# Reviewing a helical minibinder for an Agathobaculum plasmid mobilization protein

The surface covered by the binder lay mostly along two helices of a plasmid mobilization protein from Agathobaculum and the loop joining them. It mixed aliphatic side chains with charged and polar ones. The binder was a 75-residue pair of helices.

Target sequence: MRTREYQVKFYLNRDELSLLKEKLAGSHLSMAEFFRRLLAGAEMKAVPLEVLRDIQKQVRGVGRNVNQIAKLAHISGNVPREALARLAAEQEKIEEQLERLM

Starting binder sequence: MSKEEKEIIESLKEIKKILKELAELLKEAQNDPDPDAKELLKKIYKLKKKLDKALAALAKKEAKFFEYIEKEIKK

Backbone model:
């Protein structure tokens, strides 16, 4: 019985295949072990799913805060300055996270 | 960089742009000694609508990306 249950398949062009052969020859690893080490040690430049989901959650939170500002403004007839400040702080937090991703 | 990654990054750039517009609006409102609450709410809701749209577009691109990955994996 296999200890690994999942297979991944994809194609390479000529230049990619040549690079792969070169790296395998220098590594003394099987192709499978080479890929597993890349997964364990690779620094991803892609947006991590966890971070992406967190940003989406925070952006939805901005929407809820906008609704609260509308409610407070209707009740008081004035601009709810503390609520605006909290919204601005939330926006800055999201913008900082986005800056790190990009 | 893959096509899917580029599309996700473009959506994040759009969201960042909208958030910058919101930041400018909020800064103006905070510095205004007598802001018009009705006009401010109008502008904020316009930006919220844009933000909701951008967030929905991002969710669709994310779903396409995961669908692609699942097709490349076999048990």
């Amino acid at each position: 019985m296999r200890t690994r249950e999942y297979q991944v398949k994809f194609y390479l062009n000529r230049d990619e295949l040549s690079l792969l052969k070169e790296k395998l020859a220098g590594s003394h690893l099987s192709m499978a072990e080479f890929f597993r080490r890349l997964l364990a040690g690779a620094e991803m430049k892609a947006v991590p799913l966890e971070v992406l989901r967190d940003i989406q959650k925070q952006v939805r939170g901005v929407g809820r805060n906008v609704n609260q500002i509308a409610k407070l403004a209707h009740i008081s007839g004035n601009v709810p300055r503390e609520a605006l400040a909290r919204l601005a702080a939330e926006q800055e937090k999201i913008e900082e996270q986005l800056e790190r991703l990009m | 960089m893959s096509k899917e990654e580029k599309e996700i990054i473009e959506s994040l750039k759009e969201i960042k742009k909208i958030l910058k517009e919101l930041a400018e609006l909020l800064k103006e409102a905070q510095n205004d000694p007598d802001p018009d609450a009705k006009e401010l709410l109008k502008k904020i809701y316009k930006l919220k609508k844009k933000l909701d749209k951008a967030l929905a577009a991002l969710a669709k691109k994310e779903a396409k990306f995961f669908e692609y990955i699942e097709k490349e994996i076999k048990k």

All structures and binding outcomes here were computed, not measured. Each design was made from, and compared with, the best one so far, called the parent sequence. Substitutions were always in the binder.

## His12, Ser37 and Val40

The first design had histidine in place of Leu12, serine in place of Ala37 and valine in place of Leu40. On the target, Leu12 had packed against Leu52 and Leu98, Leu40 had met Val79 and Leu84, and Ala37 had grazed the loop. Together, the substitutions were predicted to be highly detrimental to binding. No reliable pose emerged. A polar ring among leucines was a plausible cause, though it was not tested alone.

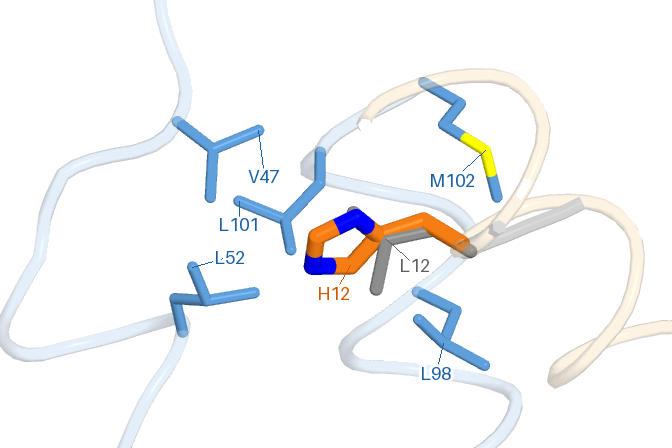
Histidine in place of Leu12, laid onto the earlier pose near target Leu52 and Leu98, with the old side chain gray, the new one orange and target residues blue. In every panel, a dashed line is a polar contact in that particular model; the text counts only contacts that most of the models share.

## Ile12, Pro19 and Trp66

Next came isoleucine in place of Leu12, proline in place of Leu19 and tryptophan in place of Phe66. Leu12 had touched target Leu52 and Leu98, Leu19 target Gln91 and Ile94, and Phe66 target Leu49. This binder was expected to bind less tightly. The pose shifted, bringing Ile12 against target Ile55 and Met102, Pro19 against Val62 and Leu98, and Trp66 against Arg37. Proline lacks a backbone amide hydrogen and may have distorted the first helix.

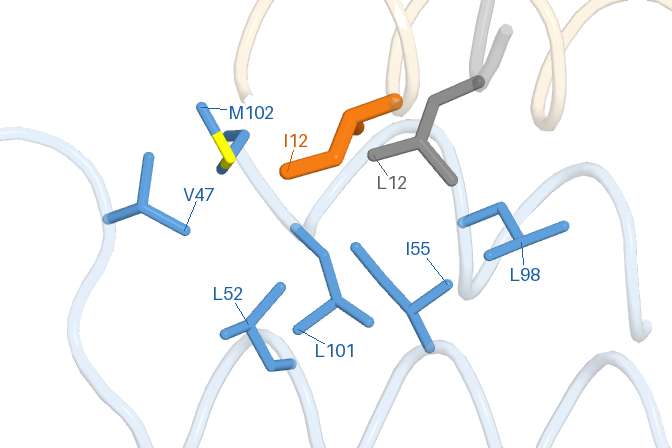
Isoleucine in place of Leu12, with target Leu52, Ile55, Leu98 and Met102.

## Ile5 and Ile16

This design put isoleucine in place of both Glu5 and Lys16. Glu5 had rested on target Ala46, while Lys16 had lain across target Leu98 and Met102 and formed a salt bridge with Glu99. Predicted binding trailed far behind that of the parent sequence, and the model could not place the binder with confidence. Either lost charge might have mattered.

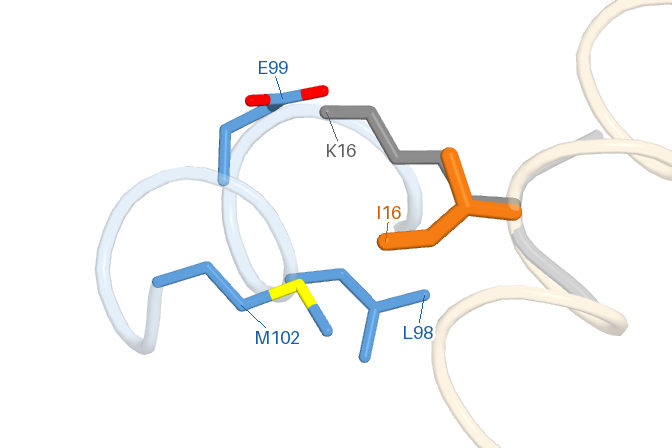
Isoleucine in place of Lys16, with target Leu98, Glu99 and Met102.

## Leu69

Leucine went in place of Ile69, which had made no lasting contact with the target. The modelled interaction gained strength over the parent sequence. Leu69 reached target Ala42, and the binder's Glu5, Ile8 and Phe65 settled against target Met44. Leucine suits a helix better than beta-branched isoleucine and may have helped seat this end of the binder. The substitution was carried forward.

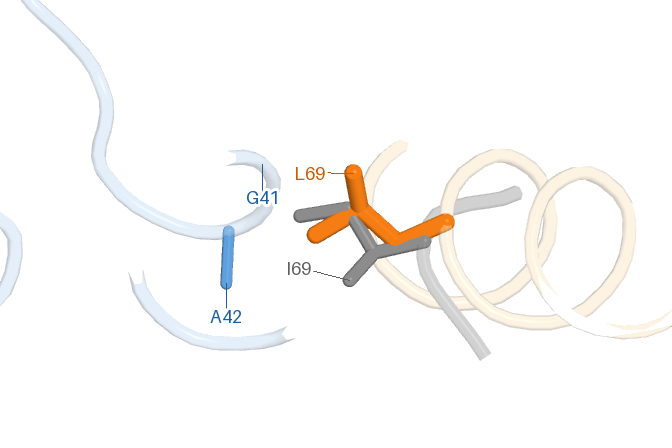
Leucine in place of Ile69 near target Gly41 and Ala42, with the old binder laid onto the new pose.

## Gln22, Ile26 and Leu30

The first helix received glutamine in place of Leu22, isoleucine in place of Leu26 and leucine in place of Gln30. Leu22 had touched target Gln91, Leu26 had covered target Leu87 and Ala88, and Gln30 had made a backbone hydrogen bond to target Arg81. Predicted affinity was higher than that of the parent sequence.

Gln22 hydrogen-bonded to target Gln91, and Ile26 added target Leu84 to its contacts. Leu30 kept the backbone bond while packing against target Arg81, Leu84 and Ala85. Pairing amide with amide and covering a nonpolar patch both seemed favorable, although the credit could not be divided. All three were kept.

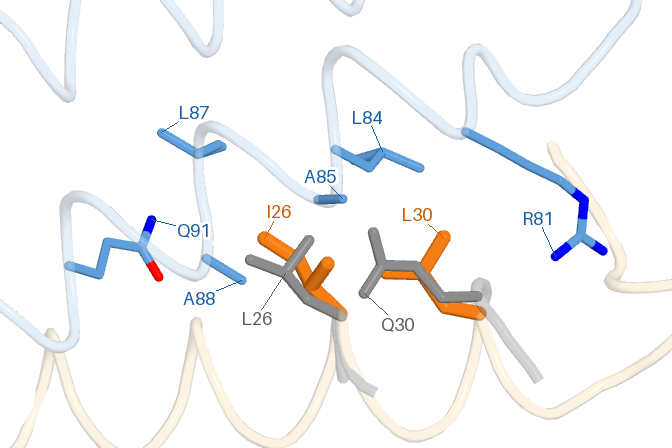
Isoleucine in place of Leu26 and leucine in place of Gln30, with target Arg81, Leu84, Ala85, Leu87 and Ala88.

## Pro29 and Ala41

Here proline stood in place of Ala29, which had brushed target Arg81, and alanine in place of Leu41, which had rested on target Ala73. The pair was predicted to be detrimental to binding. Pro29 made a backbone hydrogen bond to target Arg81 and Ala41 met target Ala70, but binder Leu30 lost its packing against target Arg81 and Ala85. Proline may have disturbed its neighbor, or alanine may have been too small.

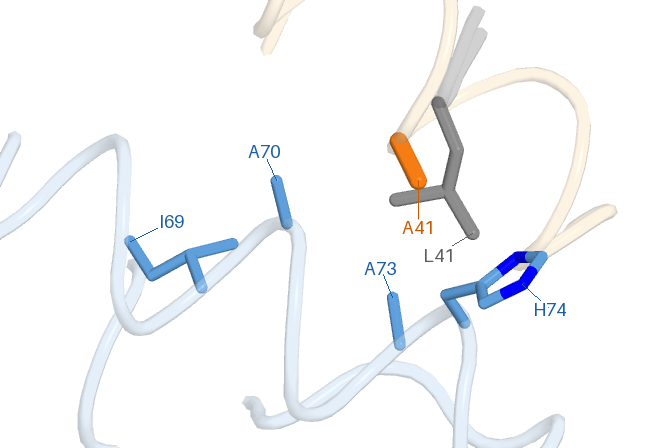
Alanine in place of Leu41, with target Ile69, Ala70 and Ala73.

## Arg5

Arginine was tried in place of Glu5, which had packed against target Met44 and hydrogen-bonded to the backbone of Lys45 and Ala46. The binder was expected to bind less tightly. Arg5 only grazed target Ala46, and binder Ile8 came off target Met44. A carboxylate can accept hydrogen bonds from backbone amides, whereas arginine's side chain only donates them, which probably explained the loss.

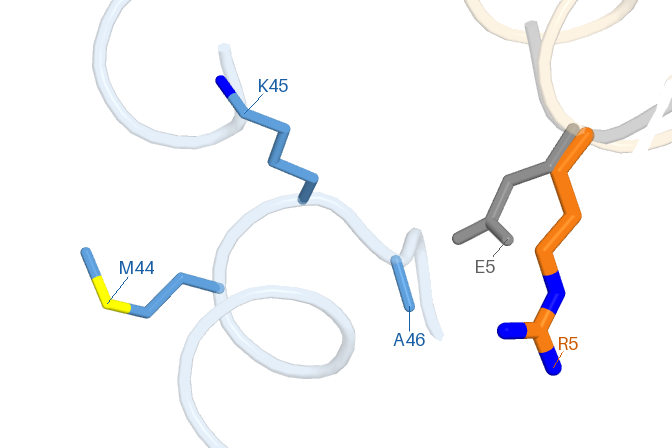
Arginine in place of Glu5, with target Met44, Lys45 and Ala46.

## Val41

This design had valine in place of Leu41, whose partner had been target Ala73. Predicted binding resembled that of the parent sequence. Val41 packed against target Ala70 instead, and binder Ala37 met target Asn78 and Val79. The site apparently tolerated a smaller aliphatic group, but the parent sequence was retained.

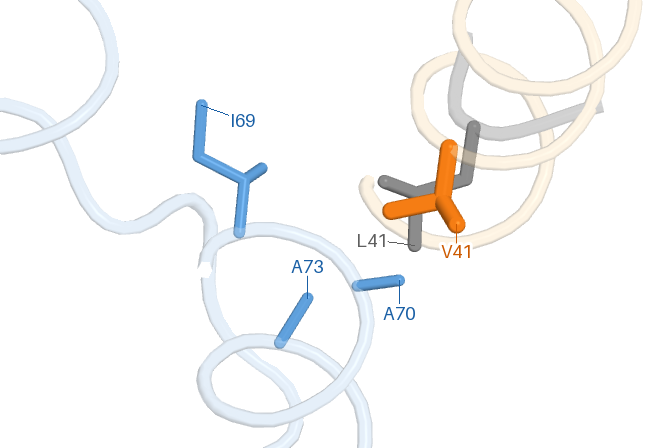
Valine in place of Leu41, with target Ile69, Ala70 and Ala73.

## Arg16 and Val32

Arginine went in place of Lys16 and valine in place of Asp32. Lys16 had lain along target Glu95, Leu98 and Met102 with a salt bridge to Glu99, and Asp32, in the binder's loop, had made a backbone hydrogen bond to target Arg81. The computed interaction gained strength over the parent sequence.

Arg16 bridged to target Glu95 and packed against Leu98 and Glu99, and binder Lys20 also paired with Glu95. Val32 preserved the backbone bond. Arginine's broad cationic head likely suited this acidic patch, though its contribution was not separated from valine's. Both were carried forward.

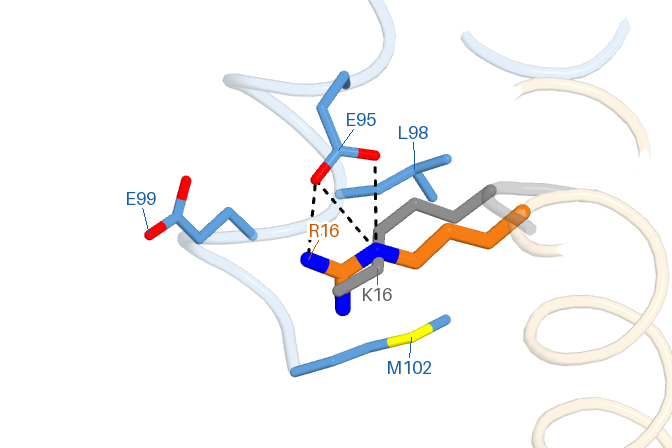
Arginine in place of Lys16, with target Glu95, Leu98, Glu99 and Met102.

## Leu23, Lys31 and Val41

This design combined leucine in place of Ala23, lysine in place of Asn31 and valine in place of Leu41. On the target, Ala23 had touched Gln91, Asn31 had skimmed Arg81, and Leu41 now lay against Ile69 and Val79. Predicted affinity was similar to that of the parent sequence. Leu23 spread across target Ala88, Gln91 and Glu92, Val41 added target Ala70, and Lys31 found no steady partner. The extra packing brought no evident benefit, and none of the three was kept.

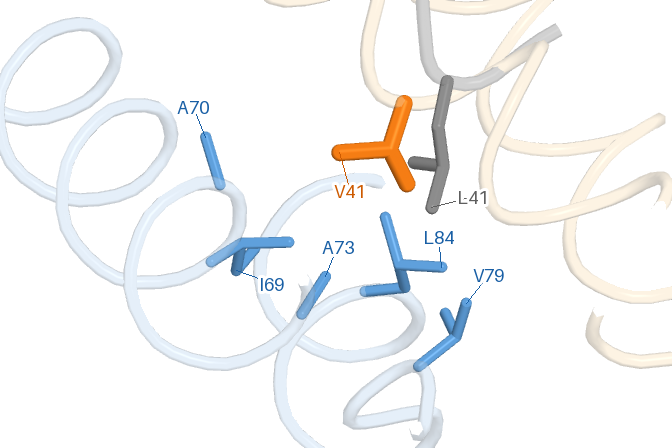
Valine in place of Leu41, with target Ile69, Ala70 and Val79.

## Leu16 and Tyr65

Leucine was put in place of Arg16, the salt-bridge partner of target Glu95, and tyrosine in place of Phe65, which had no steady contact at this stage. The combination was predicted to be detrimental to binding. Leu16 packed against target Glu95, Leu98, Glu99 and Met102, while Tyr65 just reached target Glu43. As in the design with isoleucine at position 16, losing the positive charge beside two glutamates was a likely, though unisolated, cause.

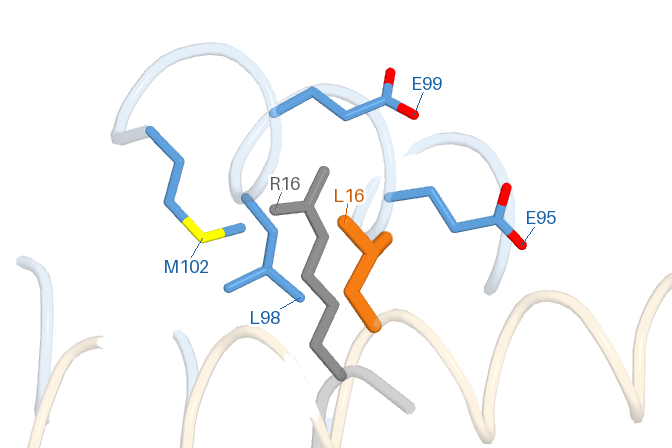
Leucine in place of Arg16, with target Glu95, Leu98, Glu99 and Met102.

## Lys62

Lysine went in place of Glu62, which had packed against target Leu52, formed a salt bridge with Arg53 and hydrogen-bonded to Gln56. The binder was expected to bind about as tightly as before. Lys62 lost the salt bridge but kept the other two contacts, suggesting that the ion pair contributed little. The parent sequence stayed unchanged.

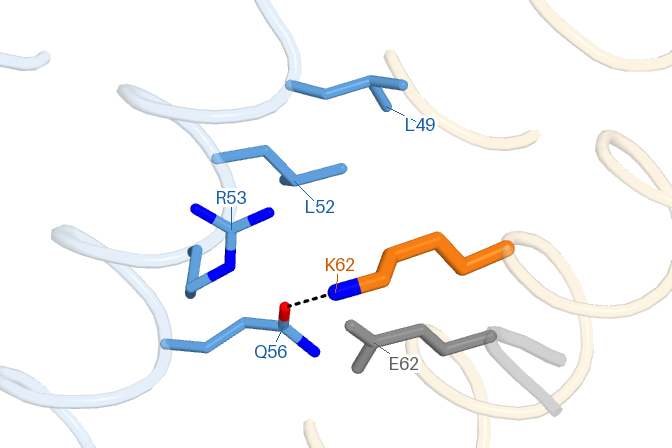
Lysine in place of Glu62, with target Leu52, Arg53 and Gln56.

## Arg12 and Pro37

This design carried arginine in place of Leu12, by now nestled among target Val47, Leu52 and Met102, and proline in place of Ala37, which had touched target Val79. Predicted binding fell far short of the parent sequence. In a shifted pose, Arg12 lay against target Leu101 and Met102 and hydrogen-bonded to the Leu101 backbone, while Pro37 met target Ala73 and Val79. Binder residues Glu5, Ile8 and Ile9 all lost contacts. The nonpolar cluster probably could not accommodate a charge, although proline may have contributed.

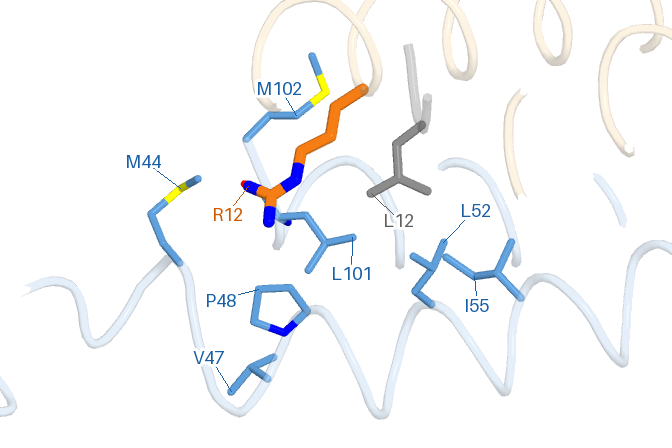
Arginine in place of Leu12, with target Val47, Leu52, Leu101 and Met102.

## Val5, Glu31 and Glu37

Valine went in place of Glu5, and glutamate in place of both Asn31 and Ala37. On the target, Glu5 had held Met44 and the Lys45 backbone, Asn31 had grazed Arg81, and Ala37 had touched Val79. The modelled interaction lost strength against the parent sequence. The pose moved and Val5 had no stable partner. Glu31 remained marginal, and Glu37 hydrogen-bonded to the backbone of target Val79. That new bond apparently did not offset losses such as the one at position 5.

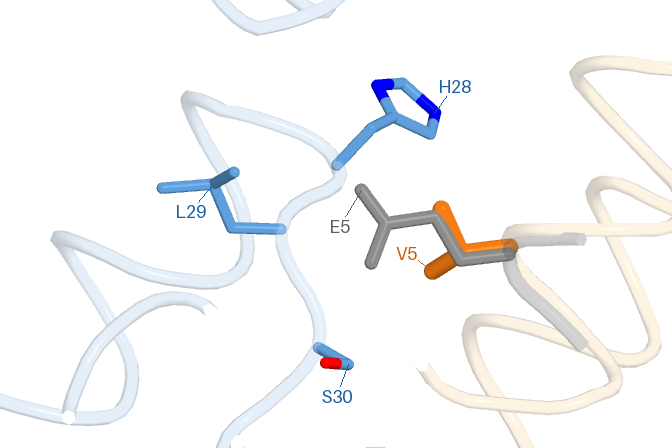
Valine in place of Glu5, with the old binder laid onto the new pose and target His28, Leu29 and Ser30 drawn.

## Gln5, Ser30 and Val59

Next were glutamine in place of Glu5, serine in place of Leu30 and valine in place of Ala59. Glu5 had engaged target Met44 and Lys45, Leu30 had covered target Arg81, Leu84 and Ala85, and Ala59 had skimmed target Gln56. Predicted affinity was lower than that of the parent sequence. Gln5 lost the hydrogen bond, Ser30 kept only its backbone bond to target Arg81, and the new valine made only glancing contacts. Either the missing carboxylate or the uncovered nonpolar patch could have been responsible.

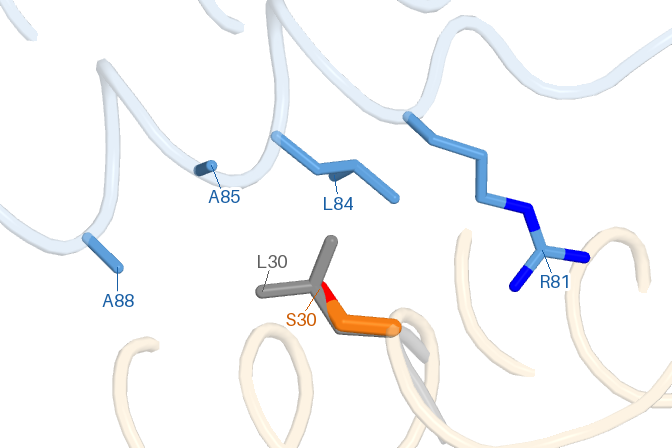
Serine in place of Leu30, with target Arg81, Leu84 and Ala85.

## Met9

Methionine was tried in place of Ile9, which had packed against target Val47. The substitution was predicted to be neutral for binding. Met9 touched target Ala46 as well as Val47, while binder Leu12 lost target Met102. One hydrophobic side chain seemed to serve as well as the other, and isoleucine was retained.

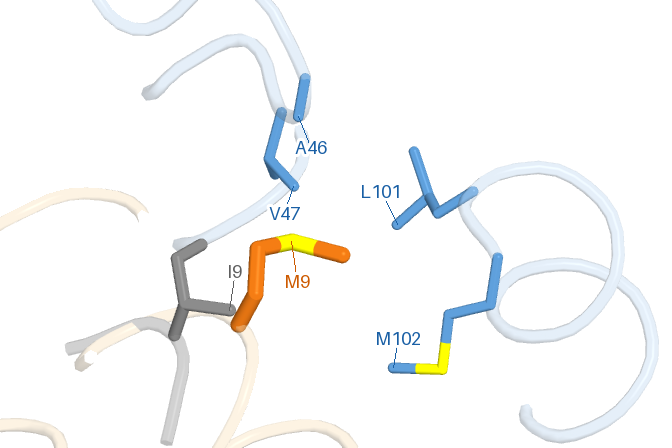
Methionine in place of Ile9, with target Ala46, Val47 and Met102.

## Ile12, Val62 and Leu74

This design had isoleucine in place of Leu12, valine in place of Glu62 and leucine in place of Lys74. On the target, Leu12 had touched Val47, Leu52 and Met102, and Glu62 had engaged Leu52, Arg53 and Gln56. Lys74 had no steady partner. The binder was expected to bind less tightly. Ile12 missed target Val47, the new valine kept only target Leu52, and Leu74 brushed target Arg4. A poorer fit at position 12 or the lost polar contacts at 62 could have explained this.

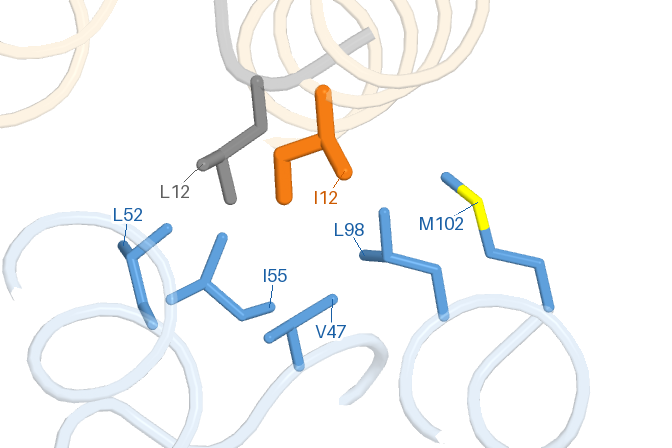
Isoleucine in place of Leu12, with target Val47, Leu52 and Met102.

## Arg12 and Arg62

Arginine went in place of both Leu12 and Glu62, which had shared target Leu52 and had also engaged, respectively, target Val47 and Met102, and Arg53 and Gln56. Predicted binding trailed the parent sequence by a wide margin. The pose shifted, leaving Arg12 with only target Met102, while Arg62 packed against target Val47 and hydrogen-bonded to its backbone. Since lysine had been tolerated at position 62, and both designs with Arg12 fared so poorly, position 12 was the likelier cause.

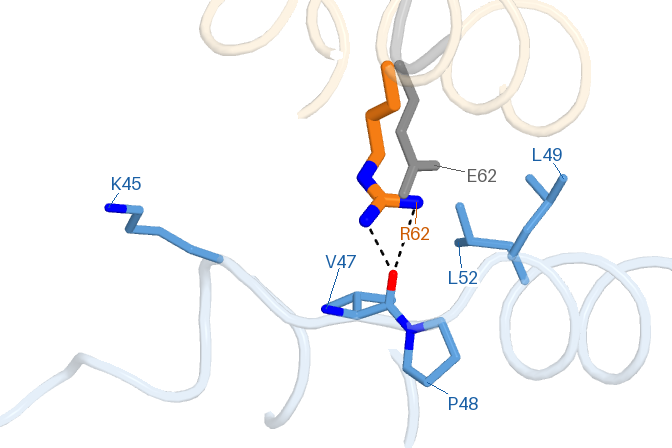
Arginine in place of Glu62 near target Val47 and Leu52, with the old binder laid onto the new pose.

## Glu58 and Ala62

Glutamate was put in place of Leu58, which had packed against target Leu52 and Gln56, and alanine in place of Glu62, which had engaged those two and Arg53. The computed interaction lost strength against the parent sequence. Glu58 hydrogen-bonded to target Gln56 but left Leu52, and Ala62 hardly reached either. Uncovering that leucine probably cost more than the new bond returned.

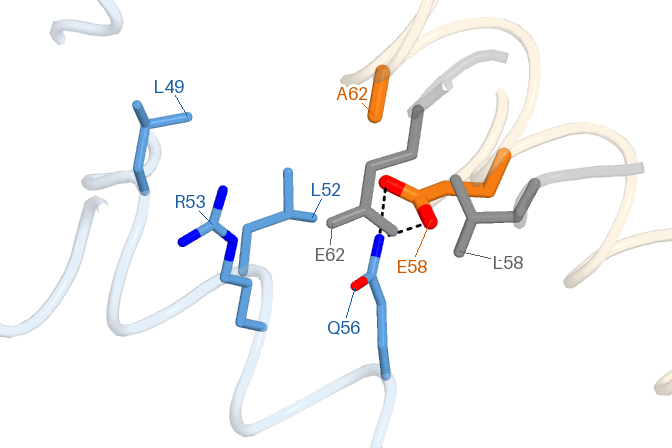
Glutamate in place of Leu58 and alanine in place of Glu62, with target Leu52, Arg53 and Gln56.

## The resulting binder

The best design was the one that introduced Arg16 and Val32, on top of Gln22, Ile26, Leu30 and Leu69. It was predicted to bind far better than the starting binder, with a confidently modelled interface.

Final binder sequence: MSKEEKEIIESLKEIRKILKEQAELIKEALNVPDPDAKELLKKIYKLKKKLDKALAALAKKEAKFFEYLEKEIKK

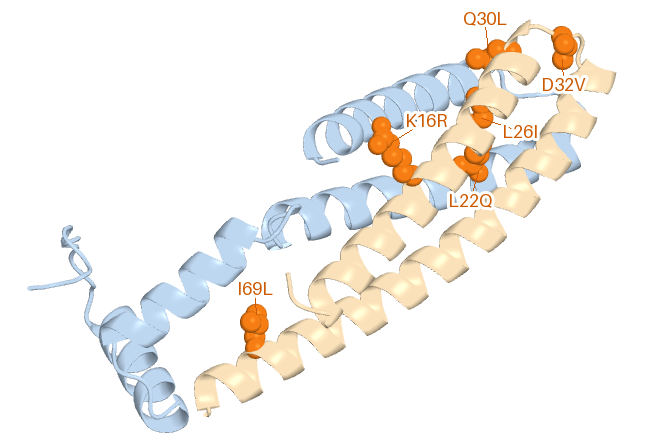
The whole final complex, with the target pale blue, the binder pale orange and side chains that differ from the start as orange spheres.

## What this target wants from a binder

The predictions favored leucine at binder position 12, against target Val47, Leu52 and Met102, and glutamate at position 5, bonded to the backbone of target Lys45. They favored a positive charge at position 16, with Arg16 and Lys20 both facing target Glu95. Further along, the favored combination paired Gln22 with target Gln91 and laid Ile26 and Leu30 over the patch around target Leu84, while the binder's turn made backbone bonds to target Arg81.

On the second helix, binder Ile44, Lys48, Leu51, Leu55 and Leu58 covered the target from Val66 back to Leu52, though only Leu58 was varied. Leucine was preferred to isoleucine at position 69, even though its direct contact did not persist. Position 62 accepted glutamate or lysine, both long enough to touch target Leu52 and hydrogen-bond to Gln56. Positions 9 and 41 tolerated conservative hydrophobic substitutions.

The predictions argued against polar or charged residues at position 12, removing the charge at 5 or 16, putting serine at 30 or glutamate at 58, and placing proline in the helices. Most of these warnings came from combined substitutions, and only the predicted cost of arginine in place of Glu5 was seen in isolation.